# Sequence edits in a minibinder against a Bacteroidota acyl-CoA thioester hydrolase

The target was an acyl-CoA thioester hydrolase from Bacteroidota, possibly a single domain of it.

Target sequence: MKQKTLQLSFLAQTTDVNYRGTVHGGKVMKWIDEAGYALAAQYTGKYCVTKFVDDIEFKKPISIGDLVTVTATVLRLGSTSIRMHVSVASENLVEAERKDNCACDIVFVALDESGQKIPITD

Starting binder, the initial reference: DERYEQLLILRNTDTGNSVSATVELRESEASATAPVDLEGQRYEFILENLGDGTARDVRVRPL

All structures and effects on binding described here were calculated, and none was measured.

## 1. Variant Q41R

Q41R, in binder strand 4, left predicted affinity essentially unchanged. The glutamine had both packed against and hydrogen-bonded to target Q42. Arginine kept only the packing, which suggested that the bond was dispensable. The edit was not retained.

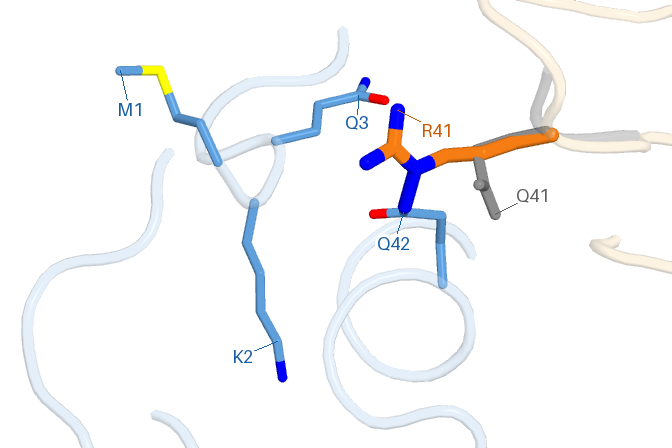
Q41R beside target M1, K2, Q3 and Q42, with the old side chain gray, the new one orange and target residues blue. Each close-up shows one of several predicted models, with close polar atoms joined by dashes; the discussion ignores those that don't recur across predictions.

## 2. Variant Y4F, L8V, L38F

Y4F and L8V in strand 1, with L38F in strand 3, ranked far worse than the reference. Binder Y4 had rested on target Q13 and binder L8 on target L8, while binder L38 had grazed target Q3 and L6. The variant could not be placed reliably, so the responsible edit remained unknown.

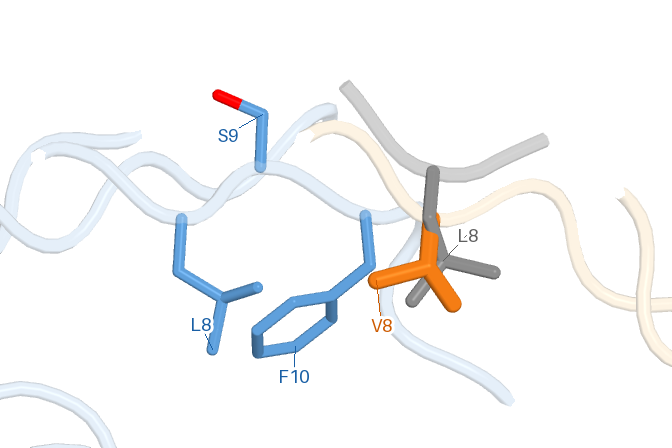
Binder edit L8V near target L8, S9 and F10.

## 3. Variant D57L

The single edit D57L, in strand 5, was strongly disfavored by the calculation. The aspartate had formed salt bridges with target K27 and K30, and without it no dependable binding mode emerged. Leucine cannot pair with lysine charges, so this patch probably called for an acidic partner.

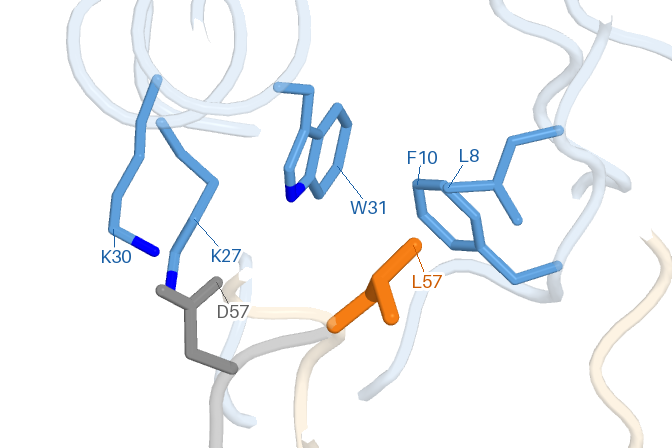
D57L laid onto the reference pose, with target L8, F10, K27, K30 and W31.

## 4. Variant Q6E, L7F, L10M

With Q6E, L7F and L10M in strand 1, predicted affinity was much lower. Binder Q6 had lain against target F10 and hydrogen-bonded to the backbone of target L11. Binder L10 had contacted target L6 and L8, whereas binder L7 was peripheral. The new complex was uncertain. Losing glutamine's hydrogen-bond donor was one possible cause, but no edit was tested separately.

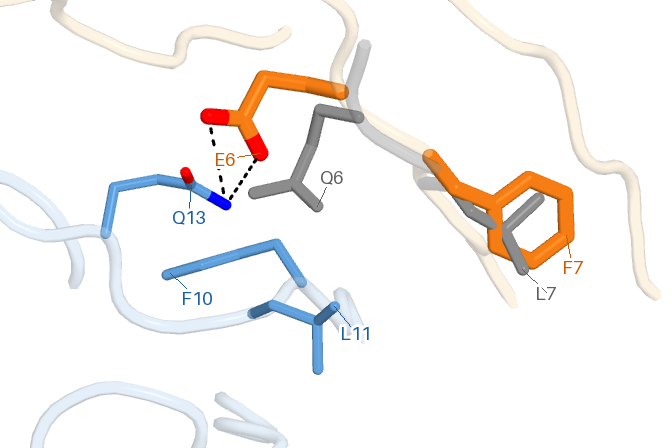
Q6E and L7F beside target F10, L11 and Q13.

## 5. Variant I9S, N12A, R56W

I9S and N12A in strand 1, together with R56W in strand 5, were expected to hurt binding. Serine preserved the backbone pairing with target S9 but lost isoleucine's packing there. Alanine scarcely reached target Q3, which asparagine had contacted, and binder D14 lost its hydrogen bond to target T5. Tryptophan lay against target Q13 and T15, keeping the backbone bond to target K27 but not that to T15. Its added surface apparently did not offset these losses.

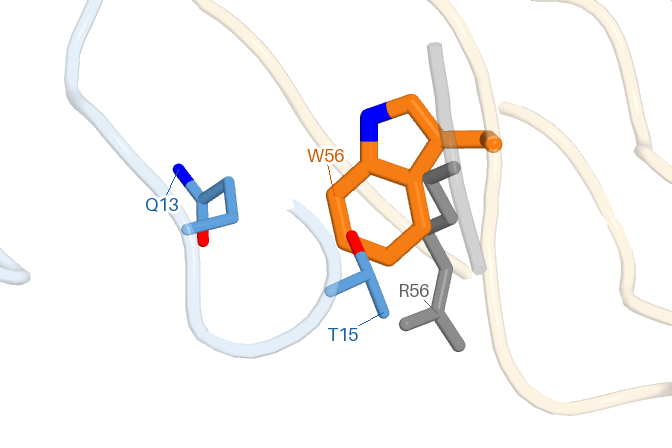
R56W next to target Q13 and T15.

## 6. Variant I9R, R11E, D57N

The combination of I9R, R11E and D57N ranked worse. Binder I9 and R11 had paired through their backbones with target S9 and Q7, but the variant's contacts could not be assigned with confidence. Asparagine removed the charge facing target K27 and K30, a plausible cause given D57L, although the strand 1 edits may also have contributed.

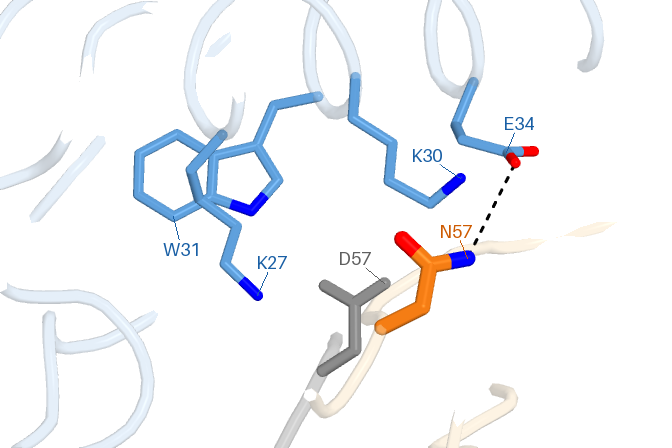
D57N with target K27, K30, W31 and E34.

## 7. Variant V58I

Predicted affinity was higher with V58I in strand 5, and this variant became the reference. Both side chains packed against target F10, and isoleucine's extra carbon may have filled the space beside the ring more completely. The contacts alone did not explain the gain, since binder Y43 lost its packing with target Q42 and binder R56 its backbone bond to target T15.

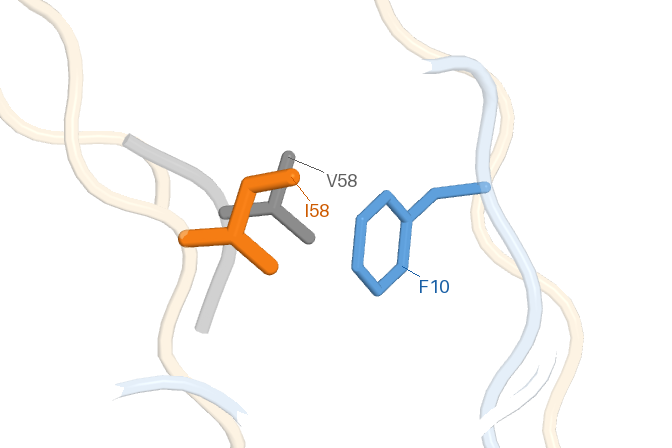
V58I against target F10.

## 8. Variant R11K, Q41R, F45L

R11K, Q41R and F45L ranked level with the reference and were not kept. Lysine maintained the backbone pairing with target Q7, and arginine at position 41 still met target Q42. In strand 4, leucine gave up phenylalanine's marginal contact with target L8. Binder Y43 regained target Q42 and binder V60 engaged target E34 and A38, with no net predicted benefit.

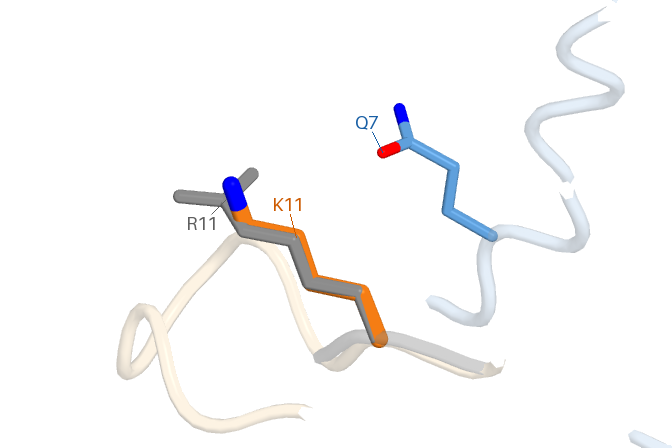
R11K opposite target Q7.

## 9. Variant L8F, Q41R, D57E

The calculation favored L8F, Q41R and D57E, and all three entered the reference. Phenylalanine, like the leucine it replaced, only brushed target L8 and S9, while position 41 stayed against target Q42. Glutamate held the salt bridge to target K30 but not that to K27.

Elsewhere, binder I58 reached target W31, binder Y43 contacted target Q42, and binder R56 recovered its backbone bond to target T15. The longer acid may have let strand 5 settle more closely, but its contribution was not isolated.

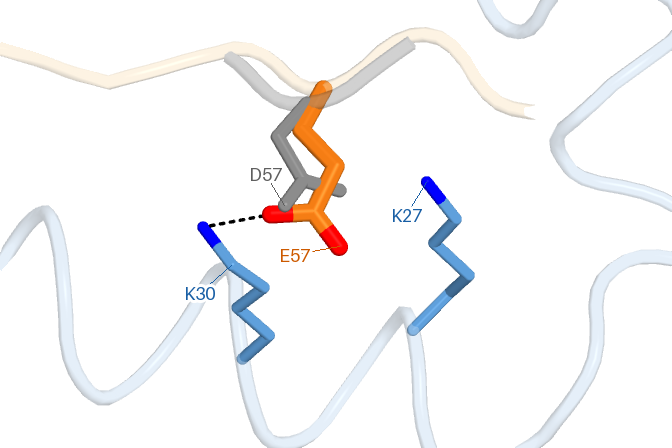
D57E facing target K27 and K30.

## 10. Variant E5T, R11K, L50A

E5T, R11K and L50A made no appreciable difference to predicted affinity, so the reference stood. Binder positions 5 and 11 kept their backbone hydrogen bonds to target Q13 and Q7, which probably explained their tolerance of these side chains. Position 50, in strand 4, had no persistent target contact before or after.

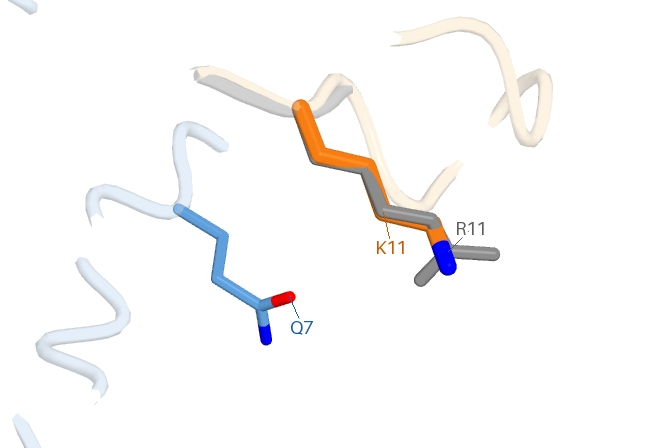
R11K alongside target Q7.

## 11. Variant N12S, D14E, R41T

N12S, D14E and R41T together ranked better and were carried forward. At the end of strand 1, serine replaced packing against target Q3 with a hydrogen bond. In the following loop, aspartate had only skimmed target K4 and T5, whereas the longer glutamate lay against target Q3 and K4 and bonded to the K4 backbone. Threonine preserved the contact with target Q42.

Binder E39 also gained backbone pairing with target M1 and packing with Q3, and binder R11 added a hydrogen bond to target Q7. The improvement thus seemed to reflect fuller engagement of the target's N-terminal segment.

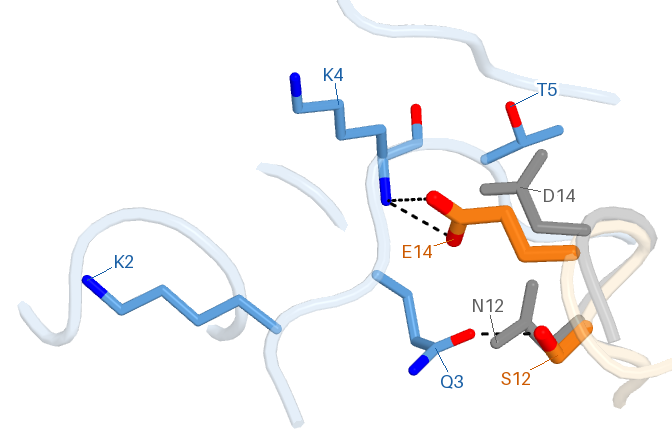
D14E and N12S beside target K2, Q3, K4 and T5.

## 12. Variant E5T, E14Y, I58F

Predicted affinity fell sharply with E5T, E14Y and I58F. No trustworthy complex was obtained, but the earlier tolerance of E5T pointed toward the aromatic edits. Tyrosine may have disrupted the loop's contacts with target Q3 and K4, or phenylalanine may have crowded target F10 and W31, where isoleucine had fitted.

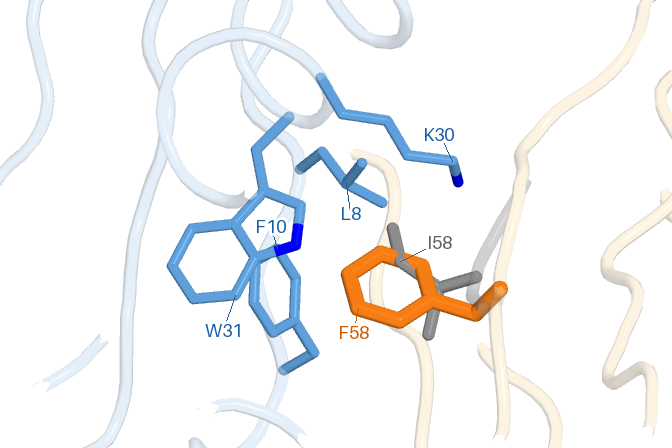
I58F among target L8, F10, K30 and W31.

## 13. Variant L7V, F8I, R56M

L7V, F8I and R56M were disfavored as a set. Binder positions 7 and 8 remained in glancing contact with the target strand, and methionine kept the backbone bond to target K27, so the edited sites offered little explanation. The cost may have been indirect: despite new hydrogen bonds elsewhere, binder S12 lost its bond to target Q3, binder E14 lost its packing, and binder R59 approached the similarly charged target K30.

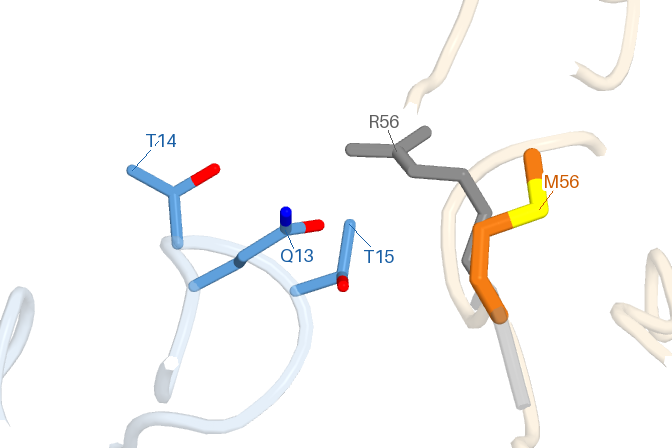
R56M near target Q13, T14 and T15.

## 14. Variant E5R, E14D, I58L

The variant carrying E5R, E14D and I58L had lower predicted affinity. Arginine kept the backbone bond to target Q13, and leucine still met target F10 and W31. Aspartate bonded to the backbone of target K4 and T5 but lacked glutamate's packing, and target Q3 now bonded to binder Y43 instead of S12. Either the shorter acid or leucine's different branching could have mattered.

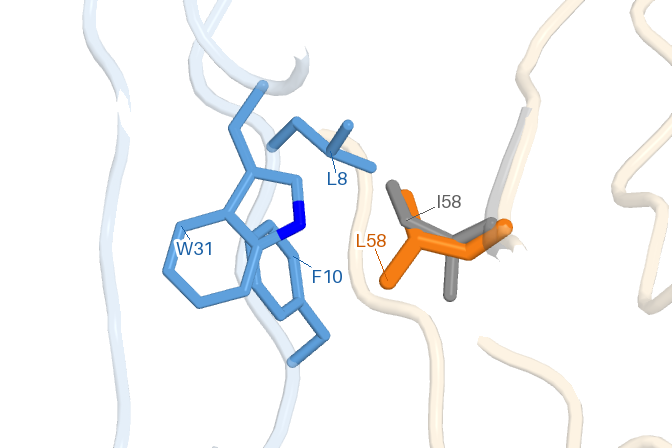
I58L with target L8, F10 and W31.

## 15. Variant E14D, T41R, E57D

E14D, T41R and E57D were expected to hurt binding considerably. Binder D57 bridged to both target K27 and K30, and binder R41 added a bond to the backbone of target Q42. However, binder D14 kept only its bond to the target K4 backbone, binder S12 lost its bond to target Q3, and binder E39 lost its contacts with target M1 and Q3. These N-terminal losses appeared to outweigh the new polar contacts.

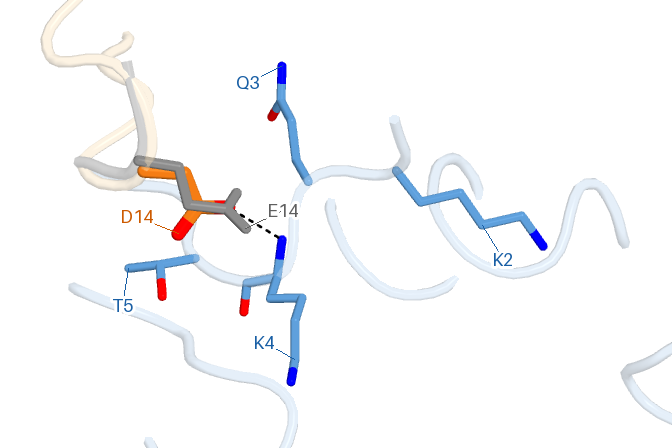
E14D next to target K2, Q3, K4 and T5.

## 16. Variant V23I

V23I, in strand 2, was neutral in the calculation and was not adopted. Neither side chain made lasting contact with the target, consistent with a conservative edit outside the interface.

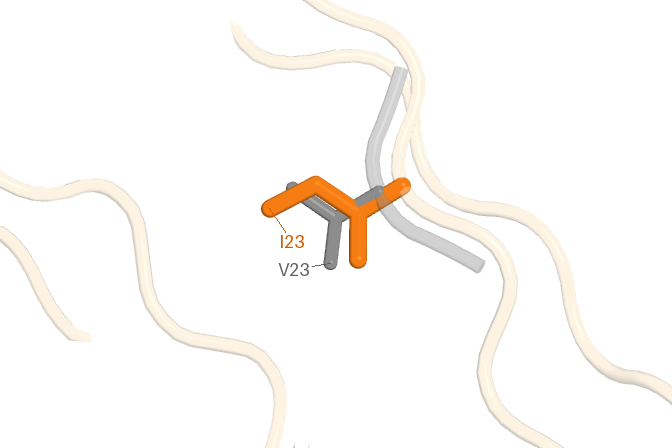
V23I, with no target residue close enough to be drawn.

## The final design and the target's preferences

The best design was variant 11, which carried L8F, N12S, D14E, Q41T, D57E and V58I relative to the start. It ranked far better than the starting binder, and its interface was predicted with confidence.

Final sequence: DERYEQLFILRSTETGNSVSATVELRESEASATAPVDLEGTRYEFILENLGDGTAREIRVRPL

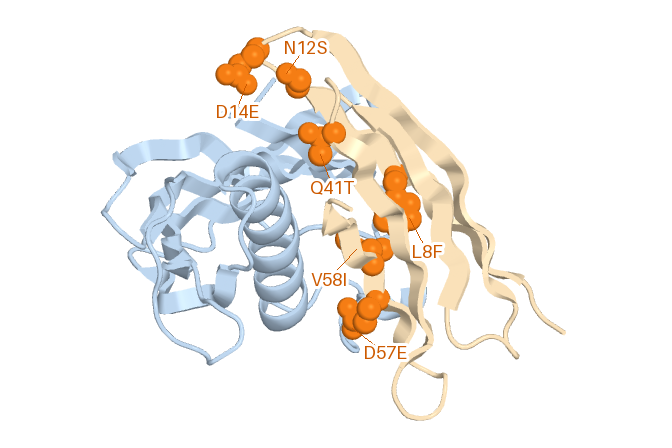
The final complex, with the target pale blue, the binder pale orange and side chains that differ from the start as orange spheres.

The predictions favored a binder strand paired with target S9 and Q7 through the backbones of positions 9 and 11. Around this pairing, binder Q6, I9 and L10 packed against target F10, S9 and L8. Variants replacing them ranked worse, though always with several edits at once. Positions 5, 11 and 41 tolerated some polar substitutions.

In strand 5, the best-supported preferences were an acid at position 57, facing target K27 and K30, and isoleucine at 58, against target F10 and W31. Glutamate was favored over aspartate at 57 only in combined edits. Binder R59, V60 and P62, which were never varied, added a salt bridge to target E34 and nonpolar packing. At the target's N-terminus, the calculation favored serine at binder position 12 together with glutamate at 14, supported by the backbone of binder E39.

The predictions argued most clearly against an uncharged residue at position 57. Less directly, they disfavored aromatic residues at 14 or 58, and edits that loosened the contacts around target Q3 and K4, even when polar bonds were gained elsewhere.